# Reading a minibinder interface, mutation by mutation

The target is the FKBP-type PPIase domain of trigger factor from Rhodobacter capsulatus.

Target sequence: GDQVVIDFEGFLGDEPFEGGKGEEYPLVLGSNSFIPGFEDQLVGAKAGEDVEVKVTFPAEYGAAHLAGKEATFKCHVHAVKAPKPA

Starting binder, a 93-residue minibinder: SHLRDIQRWKEEFIRALNSGEGMEEFLRRFERRIREWEREARRNWEDPRELRRLIRMLRRFFRRAERAFRRGNPDVLFLQFLMVLQLAAALLQ

Backbone model:
Amino acid sequence: GDQVVIDFEGFLGDEPFEGGKGEEYPLVLGSNSFIPGFEDQLVGAKAGEDVEVKVTFPAEYGAAHLAGKEATFKCHVHAVKAPKPA
Amino acid sequence: SHLRDIQRWKEEFIRALNSGEGMEEFLRRFERRIREWEREARRNWEDPRELRRLIRMLRRFFRRAERAFRRGNPDVLFLQFLMVLQLAAALLQ
């Protein structure tokens, strides 16, 4: 799938949470290797666009404080790139 | 396929995270797998500057996951490990 290069910061309500921030991060759309539903909300995004991504952390991570909680990721898209050849 | 391999590693990670056992050994095994993936990527990648950037980022997030494990912070461990898997997908694409 296409790759988007984003800045992102995750929030529970109004509070940022540790480990939820990234800068110039390449996200492979369709890999399904991140939080469920995250990648889908960036399909069709364009360079320069700000996107608010809402996800719910899987409940199966019962030992973590984030499990089952809804987070908002404020994303800024720097670039959209075609997939690289194998 | 690389994506199936990545999903198997993700499943093993989740099991270790939930059980509270075997995470140290898992992270050591995964680090060896990362080095194999980096070697494969070097053979196939056309832009060496972009490759070096991805590898640096992947290693940075992996070190953050290791620190979070040692500090007993499962949220940060989870987030940083998933970020590593996303970078692995980009590396092997």

All structures and changes in binding described here come from computation, and none has been confirmed by measurement.

## 1. F61Y

Phe61, in the binder's third helix, rests against the target's Tyr25. Suppose F61Y were present: would the design be a poorer binder? No, it is predicted to be a better one, and it becomes the parent, the design on which further mutations are made.

The new tyrosine still lies against the target's Tyr25. Its hydroxyl may suit a partly exposed site, but no new contact explains the gain.

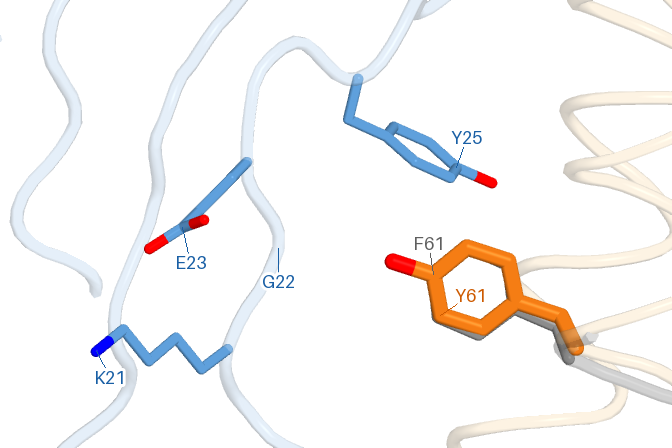
F61Y near the target's Lys21, Gly22, Glu23 and Tyr25, with the old side chain in gray, the new one in orange and target residues in blue. Only one of the repeated predictions is pictured each time, with dashes for its possible hydrogen bonds; a bond that most other predictions lack is treated as absent in the text.

## 2. Q86E

Gln86, in the binder's fourth helix, sits against the target's Tyr25, Leu27 and Phe34 and hydrogen-bonds to Ser31, Ser33, Glu39 and the Val28 backbone. Does the design bind better with Q86E? No, predicted binding is about the same, so the parent stays.

Glutamate keeps the bonds to the target's Val28 and Ser31, loses the others and brings a like charge close to Glu39. Apparently the full network is not essential.

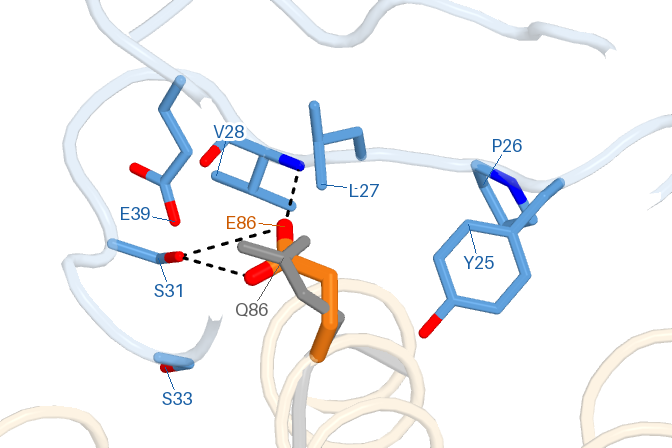
Q86E among the target's Tyr25, Leu27, Val28, Ser31, Ser33 and Glu39.

## 3. P74A

Pro74, in the binder's fourth helix, only grazes the target's Ala63. What would you predict for complex formation after P74A? It is predicted to be essentially unaffected, and proline stays.

Alanine makes the same faint contact, which suggests that the interface depends little on the proline ring.

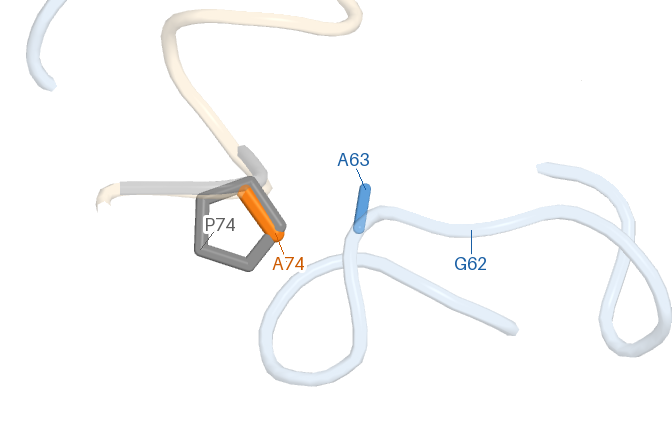
P74A beside the target's Gly62 and Ala63.

## 4. F78Q, Q86V and A89V

Along the binder's fourth helix, Phe78 meets the target's Phe57 and Tyr61, Gln86 bonds to the region around Ser31, and Ala89 touches Val28. Does binding rise after F78Q, Q86V and A89V? No, it stays flat in the prediction, and the parent is unchanged.

Gln78 keeps only the target's Tyr61. Val86 gives up the hydrogen bonds but nestles against the target's Tyr25, Leu27, Ser33 and Phe34, while Val89 extends to Ser31. Added packing may offset the losses, though the individual effects cannot be separated.

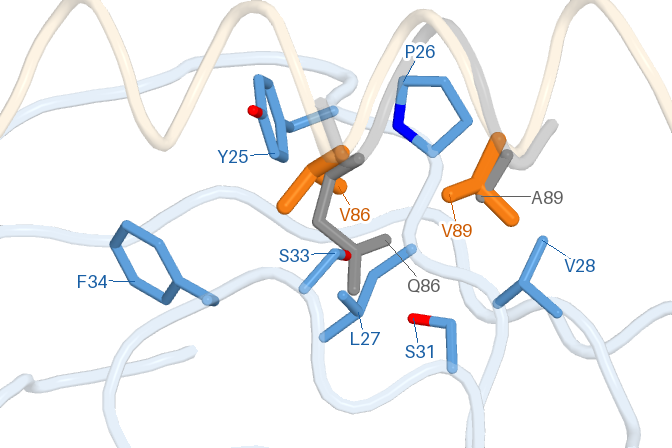
Q86V and A89V with the target's Tyr25, Leu27, Val28, Ser31, Ser33 and Phe34.

## 5. M83L, V84W and Q86F

The binder's Met83 sits among the target's Phe8, Tyr25 and Phe34, Val84 brushes Tyr25, and Gln86 bonds to Ser31 and its neighbours. Would M83L, V84W and Q86F make a poorer binder? Yes, a far poorer one is predicted, and all are dropped.

Leu83 preserves methionine's contacts, and Trp84 finds no lasting partner. Phe86 lies against the target's Tyr25, Leu27, Ser33 and Phe34 without hydrogen bonds. Valine lacked those bonds too, so bulk is the likelier problem, from either new ring.

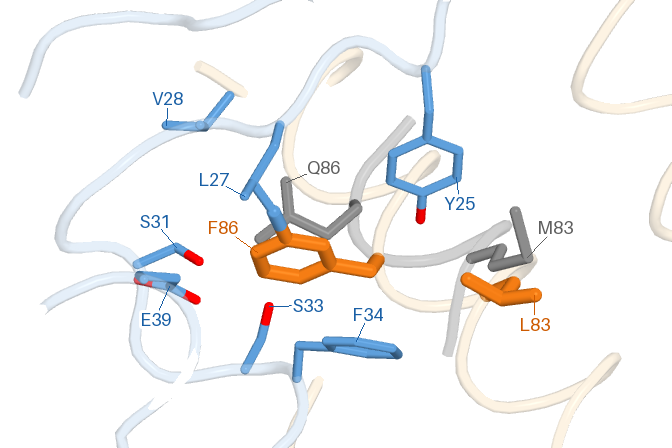
Q86F and M83L near the target's Tyr25, Leu27, Ser33, Phe34 and Glu39.

## 6. Q7R

Gln7, in the binder's first helix, hydrogen-bonds to the backbone of the target's Asn32. Is binding better with Q7R? No, it is computed to be about the same, and glutamine remains.

Arginine bonds to the backbone of the target's Ser31 instead, probably an even exchange along the same loop.

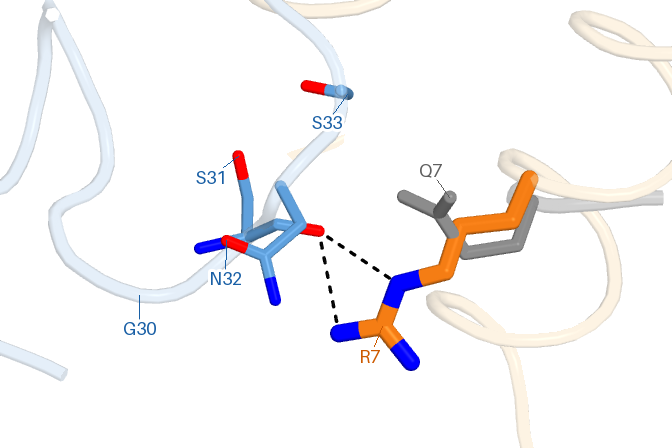
Q7R beside the target's Ser31, Asn32 and Ser33.

## 7. L54A

Leu54, in the binder's third helix, leans on the target's Pro26. How should L54A affect complex formation? The prediction leaves it much as it was, so the parent stands.

Alanine has no stable contact with the target, and the salt bridge from the binder's Glu50 to the target's Lys81 disappears. New packing by binder residues 14, 78 and 82 may compensate.

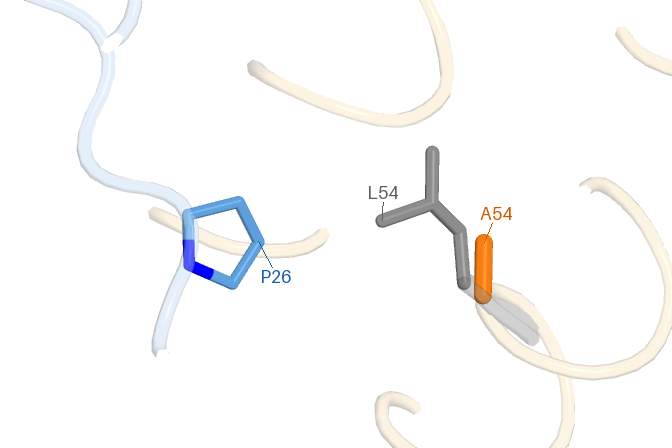
L54A next to the target's Pro26.

## 8. L79F and L82I

In the binder's fourth helix, Leu79 contacts the target's Phe17, Gly19, Phe57 and Leu66, while Leu82 contacts Phe34 and Ile35. Does binding rise after L79F and L82I? No, the modelled binding stays level, and both leucines remain.

Phe79 reaches further into the target's hydrophobic pocket, adding residues such as Phe8, Phe34 and Phe73, while Ile82 keeps only Phe34. The binder's Gln86 also loses its bonds to the target's Val28 and Glu39. Filling the pocket more fully may cost fit elsewhere.

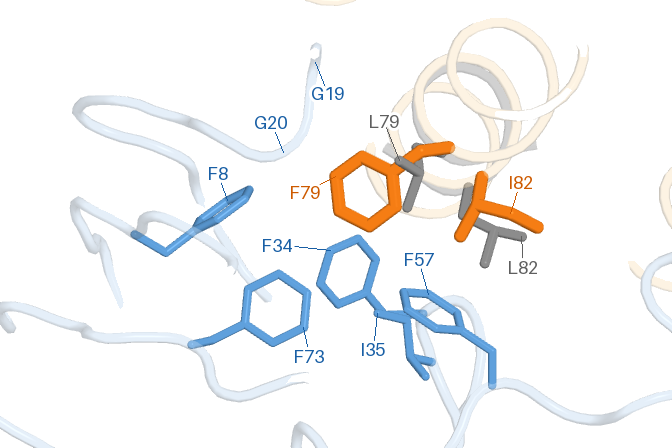
L79F and L82I with the target's Phe8, Phe34, Ile35, Phe57 and Phe73.

## 9. E50K

Glu50, in the binder's third helix, forms a salt bridge with the target's Lys81. Suppose E50K were present: would binding be poorer? No, it is expected to be about as good as before, and the parent is kept.

Two positive charges now sit close together, and the binder's Met57 leaves the target's Tyr25 and Pro26, while small contacts appear elsewhere. The bridge probably contributes little, as is common where water screens charges.

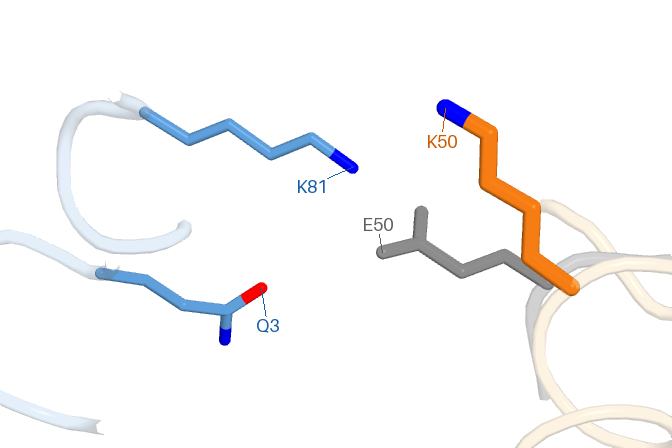
E50K near the target's Gln3 and Lys81.

## 10. M83L and A89M

The binder's Met83 lies among the target's Phe8, Tyr25 and Phe34, with a backbone hydrogen bond to Tyr25, and its Ala89 touches Val28. Does the design bind better with M83L and A89M? Yes, it is predicted to, and this becomes the parent.

Leu83 keeps the same contacts, and Met89 settles against the target's Ser31. Leucine's less flexible side chain or methionine's longer reach could be responsible, but neither is tested alone. The result also suggests that M83L is not the main trouble in round 5.

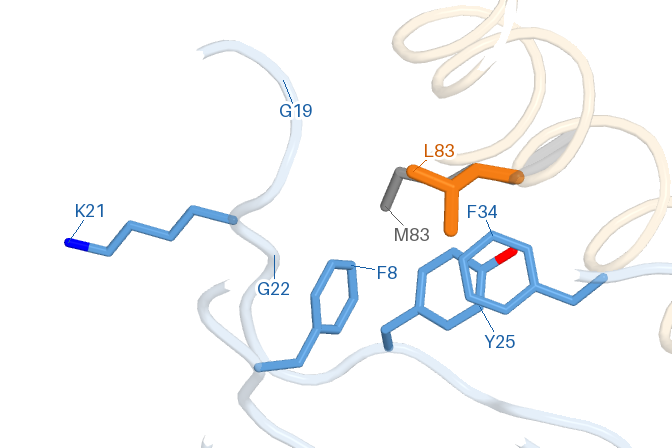
M83L among the target's Phe8, Tyr25 and Phe34.

## 11. Q7M, K10E and L79E

The binder's Gln7 and Lys10 now only skim the target's loop around Asn32, while Leu79 sits against Phe17, Gly19, Phe57 and Leu66. What do you expect of complex formation with Q7M, K10E and L79E? It is predicted to be strongly disfavoured, and the parent stays.

No reliable bound arrangement emerges, so there are no new contacts to read. The likeliest cause is the cost of burying Glu79's charge in a hydrophobic pocket, although the other mutations may contribute.

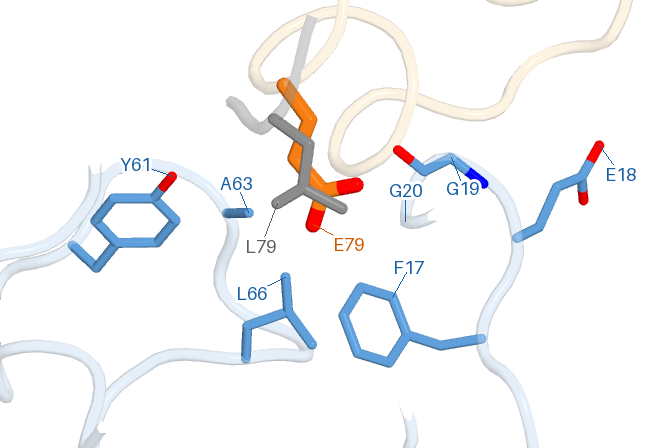
L79E with the target's Phe17, Glu18, Gly19 and Leu66.

## 12. L3S, V76H and Q86F

Leu3, in the binder's first helix, grazes the target's Ser31, Val76 in the fourth rests on Glu18, and Gln86 holds its hydrogen-bond network. Does binding rise after L3S, V76H and Q86F? No, it falls sharply in the prediction, and none is retained.

Ser3 loses touch with the target and His76 stays against its Glu18. Phe86 meets the target's Tyr25, Leu27 and Phe38 but makes no hydrogen bonds. Q86F is shared with round 5, strengthening the suspicion that a ring fits poorly here without proving it.

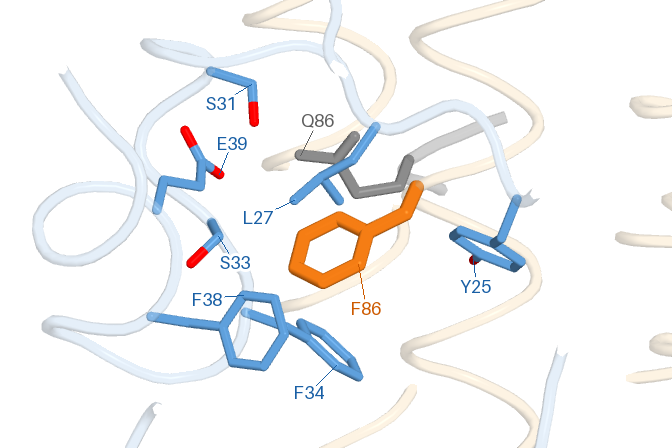
Q86F near the target's Tyr25, Leu27, Phe38 and Glu39.

## 13. L82S

The binder's Leu82 lies against the target's Phe34. Would L82S make the design a poorer binder? Yes, a poorer one is predicted, so leucine stays.

Serine still touches the target's Phe34, but a small polar side chain probably covers the ring less well than leucine or isoleucine. The binder's neighbouring Leu79 also loses the target's Leu66, and new polar contacts elsewhere apparently do not compensate.

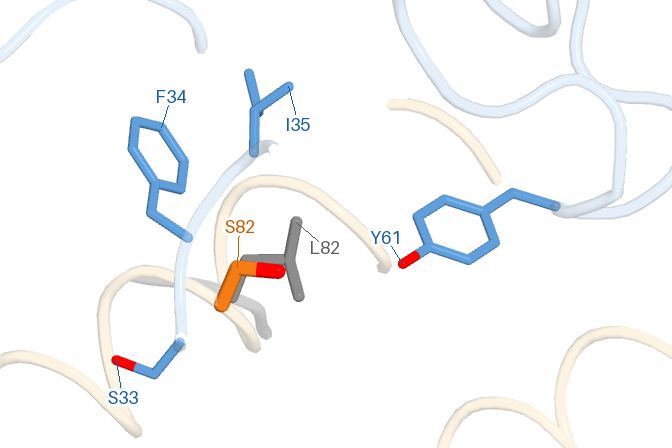
L82S beside the target's Ser33, Phe34, Ile35 and Tyr61.

## 14. V76E, F78V and Q86N

The binder's Val76 rests on the target's Glu18, Phe78 on Phe57 and Tyr61, and Gln86 bonds to Val28, Ser31, Ser33 and Glu39. Is binding better with V76E, F78V and Q86N? Yes, the computed binding improves, and all three enter the parent.

Asn86 keeps those bonds except the one to the target's Ser31. Val78 adds the target's Leu66, and the binder's Leu79 shifts from the target's Gly19 toward Phe34 and Phe73. Shorter side chains may let the helix seat more snugly, though no mutation can take the credit alone. Glu76 lies against the target's like-charged Glu18, which does not explain a gain.

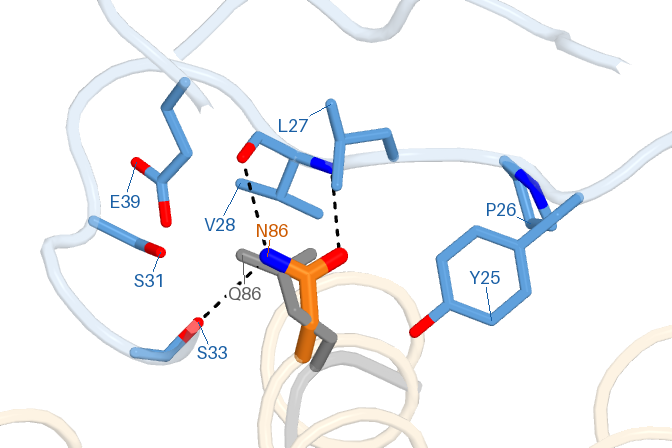
Q86N among the target's Tyr25, Leu27, Val28, Ser33 and Glu39.

## 15. W45F and A90T

Trp45, in a binder loop, lies against the target's Lys84, and Ala90, in the fourth helix, lightly touches Gln3, Pro26 and Val28. How should W45F and A90T affect complex formation? It is predicted to be disfavoured, and the parent is unchanged.

Phe45 makes no lasting contact, while Thr90 gains a hydrogen bond to the backbone of the target's Pro26. The lost tryptophan packing may outweigh that bond, or threonine may suit the helix less well than alanine.

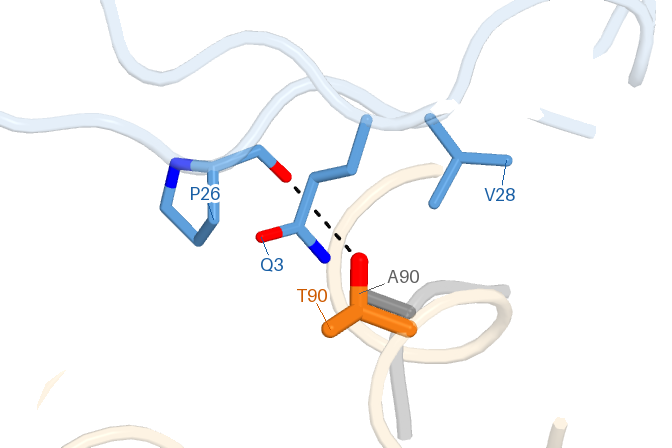
A90T near the target's Gln3, Pro26 and Val28.

## 16. E76G, L85D and A90S

The binder's Glu76 lies on the target's Glu18, Leu85 brushes Ser33, and Ala90 skims Gln3, Pro26 and Val28. Does binding rise after E76G, L85D and A90S? No, it is predicted to fall, so the parent stands.

All three new residues make only faint contact, and the binder's Val78 loses the target's Phe57 and Leu66. Each replacement favours a helix less than the original, so the fourth helix may be less well supported.

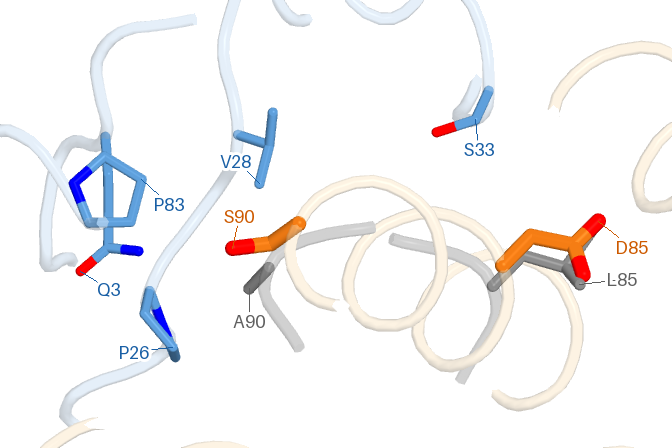
A90S and L85D with the target's Gln3, Pro26, Val28 and Ser33.

## 17. R64Y, E76Y and L85V

Arg64, in the binder's third helix, hydrogen-bonds to the backbone of the target's Lys21, while Glu76 rests on Glu18 and Leu85 grazes Ser33. Suppose R64Y, E76Y and L85V were present: would this be a poorer binder? Yes, far poorer by prediction, and the mutations are set aside.

Tyr64 trades the hydrogen bond for contact with the target's Gly19, Tyr76 hardly reaches Glu18, and Val85 presses on Ser33. The binder's Arg53 loses its salt bridge to the target's Glu24, and its Leu79 loses the target's Phe73. Rings beside the target's glycine-rich loop may disturb the fit, but the blame cannot be assigned.

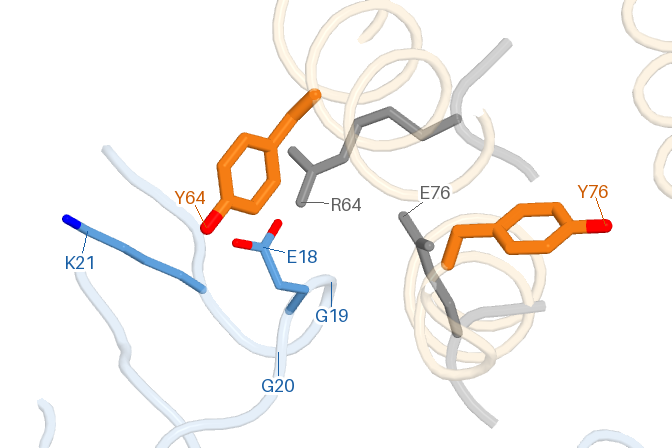
E76Y and R64Y along the target's Glu18, Gly19, Gly20 and Lys21.

## The resulting design

The best design comes from round 14 and carries F61Y, V76E, F78V, M83L, Q86N and A89M. It is predicted to bind far better than the starting design, with a confidently modelled interface.

Final sequence: SHLRDIQRWKEEFIRALNSGEGMEEFLRRFERRIREWEREARRNWEDPRELRRLIRMLRRYFRRAERAFRRGNPDELVLQFLLVLNLAMALLQ

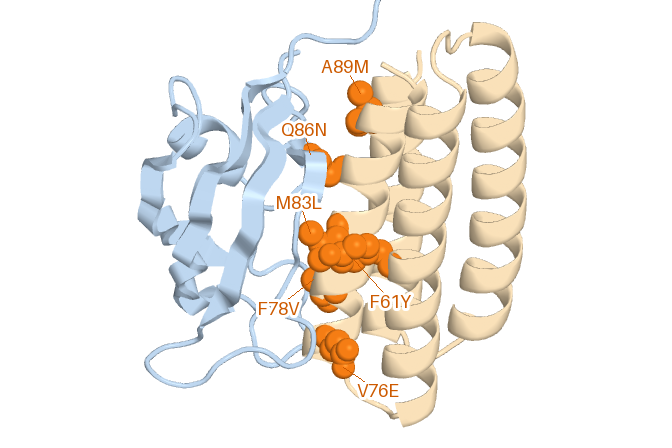
The whole final complex, with the target in pale blue, the binder in pale orange and side chains that differ from the start as orange spheres.

## What this target wants

The predictions favour a hydrophobic face on the binder's fourth helix. Val78, Leu79, Leu82, Leu83 and Leu87 cover the target's aromatic surface, including Phe8, Phe17, Tyr25, Phe34, Phe57, Tyr61 and Phe73. Medium aliphatic side chains serve well, and phenylalanine at 79, tried alongside L82I, brings no predicted gain.

At binder position 86, the favoured design has a compact amide bonding to the target's Val28, Ser33 and Glu39, although glutamate and valine appear tolerated. Methionine at 89 accompanies a predicted improvement, and tyrosine at 61 gives one by itself. Around this core, the binder's Asp75 and Gln80 bond to the target's backbone, though neither is varied. Binder positions 7, 50, 54 and 74 accept the single mutations tried with little predicted effect.

The predictions argue against serine at 82 and, less directly, against a charge at 79 or a bulky ring at 86. They also suggest keeping Trp45, Arg64, Glu76, Leu85 and Ala90 in the binder, with the caution that these are only replaced in combination.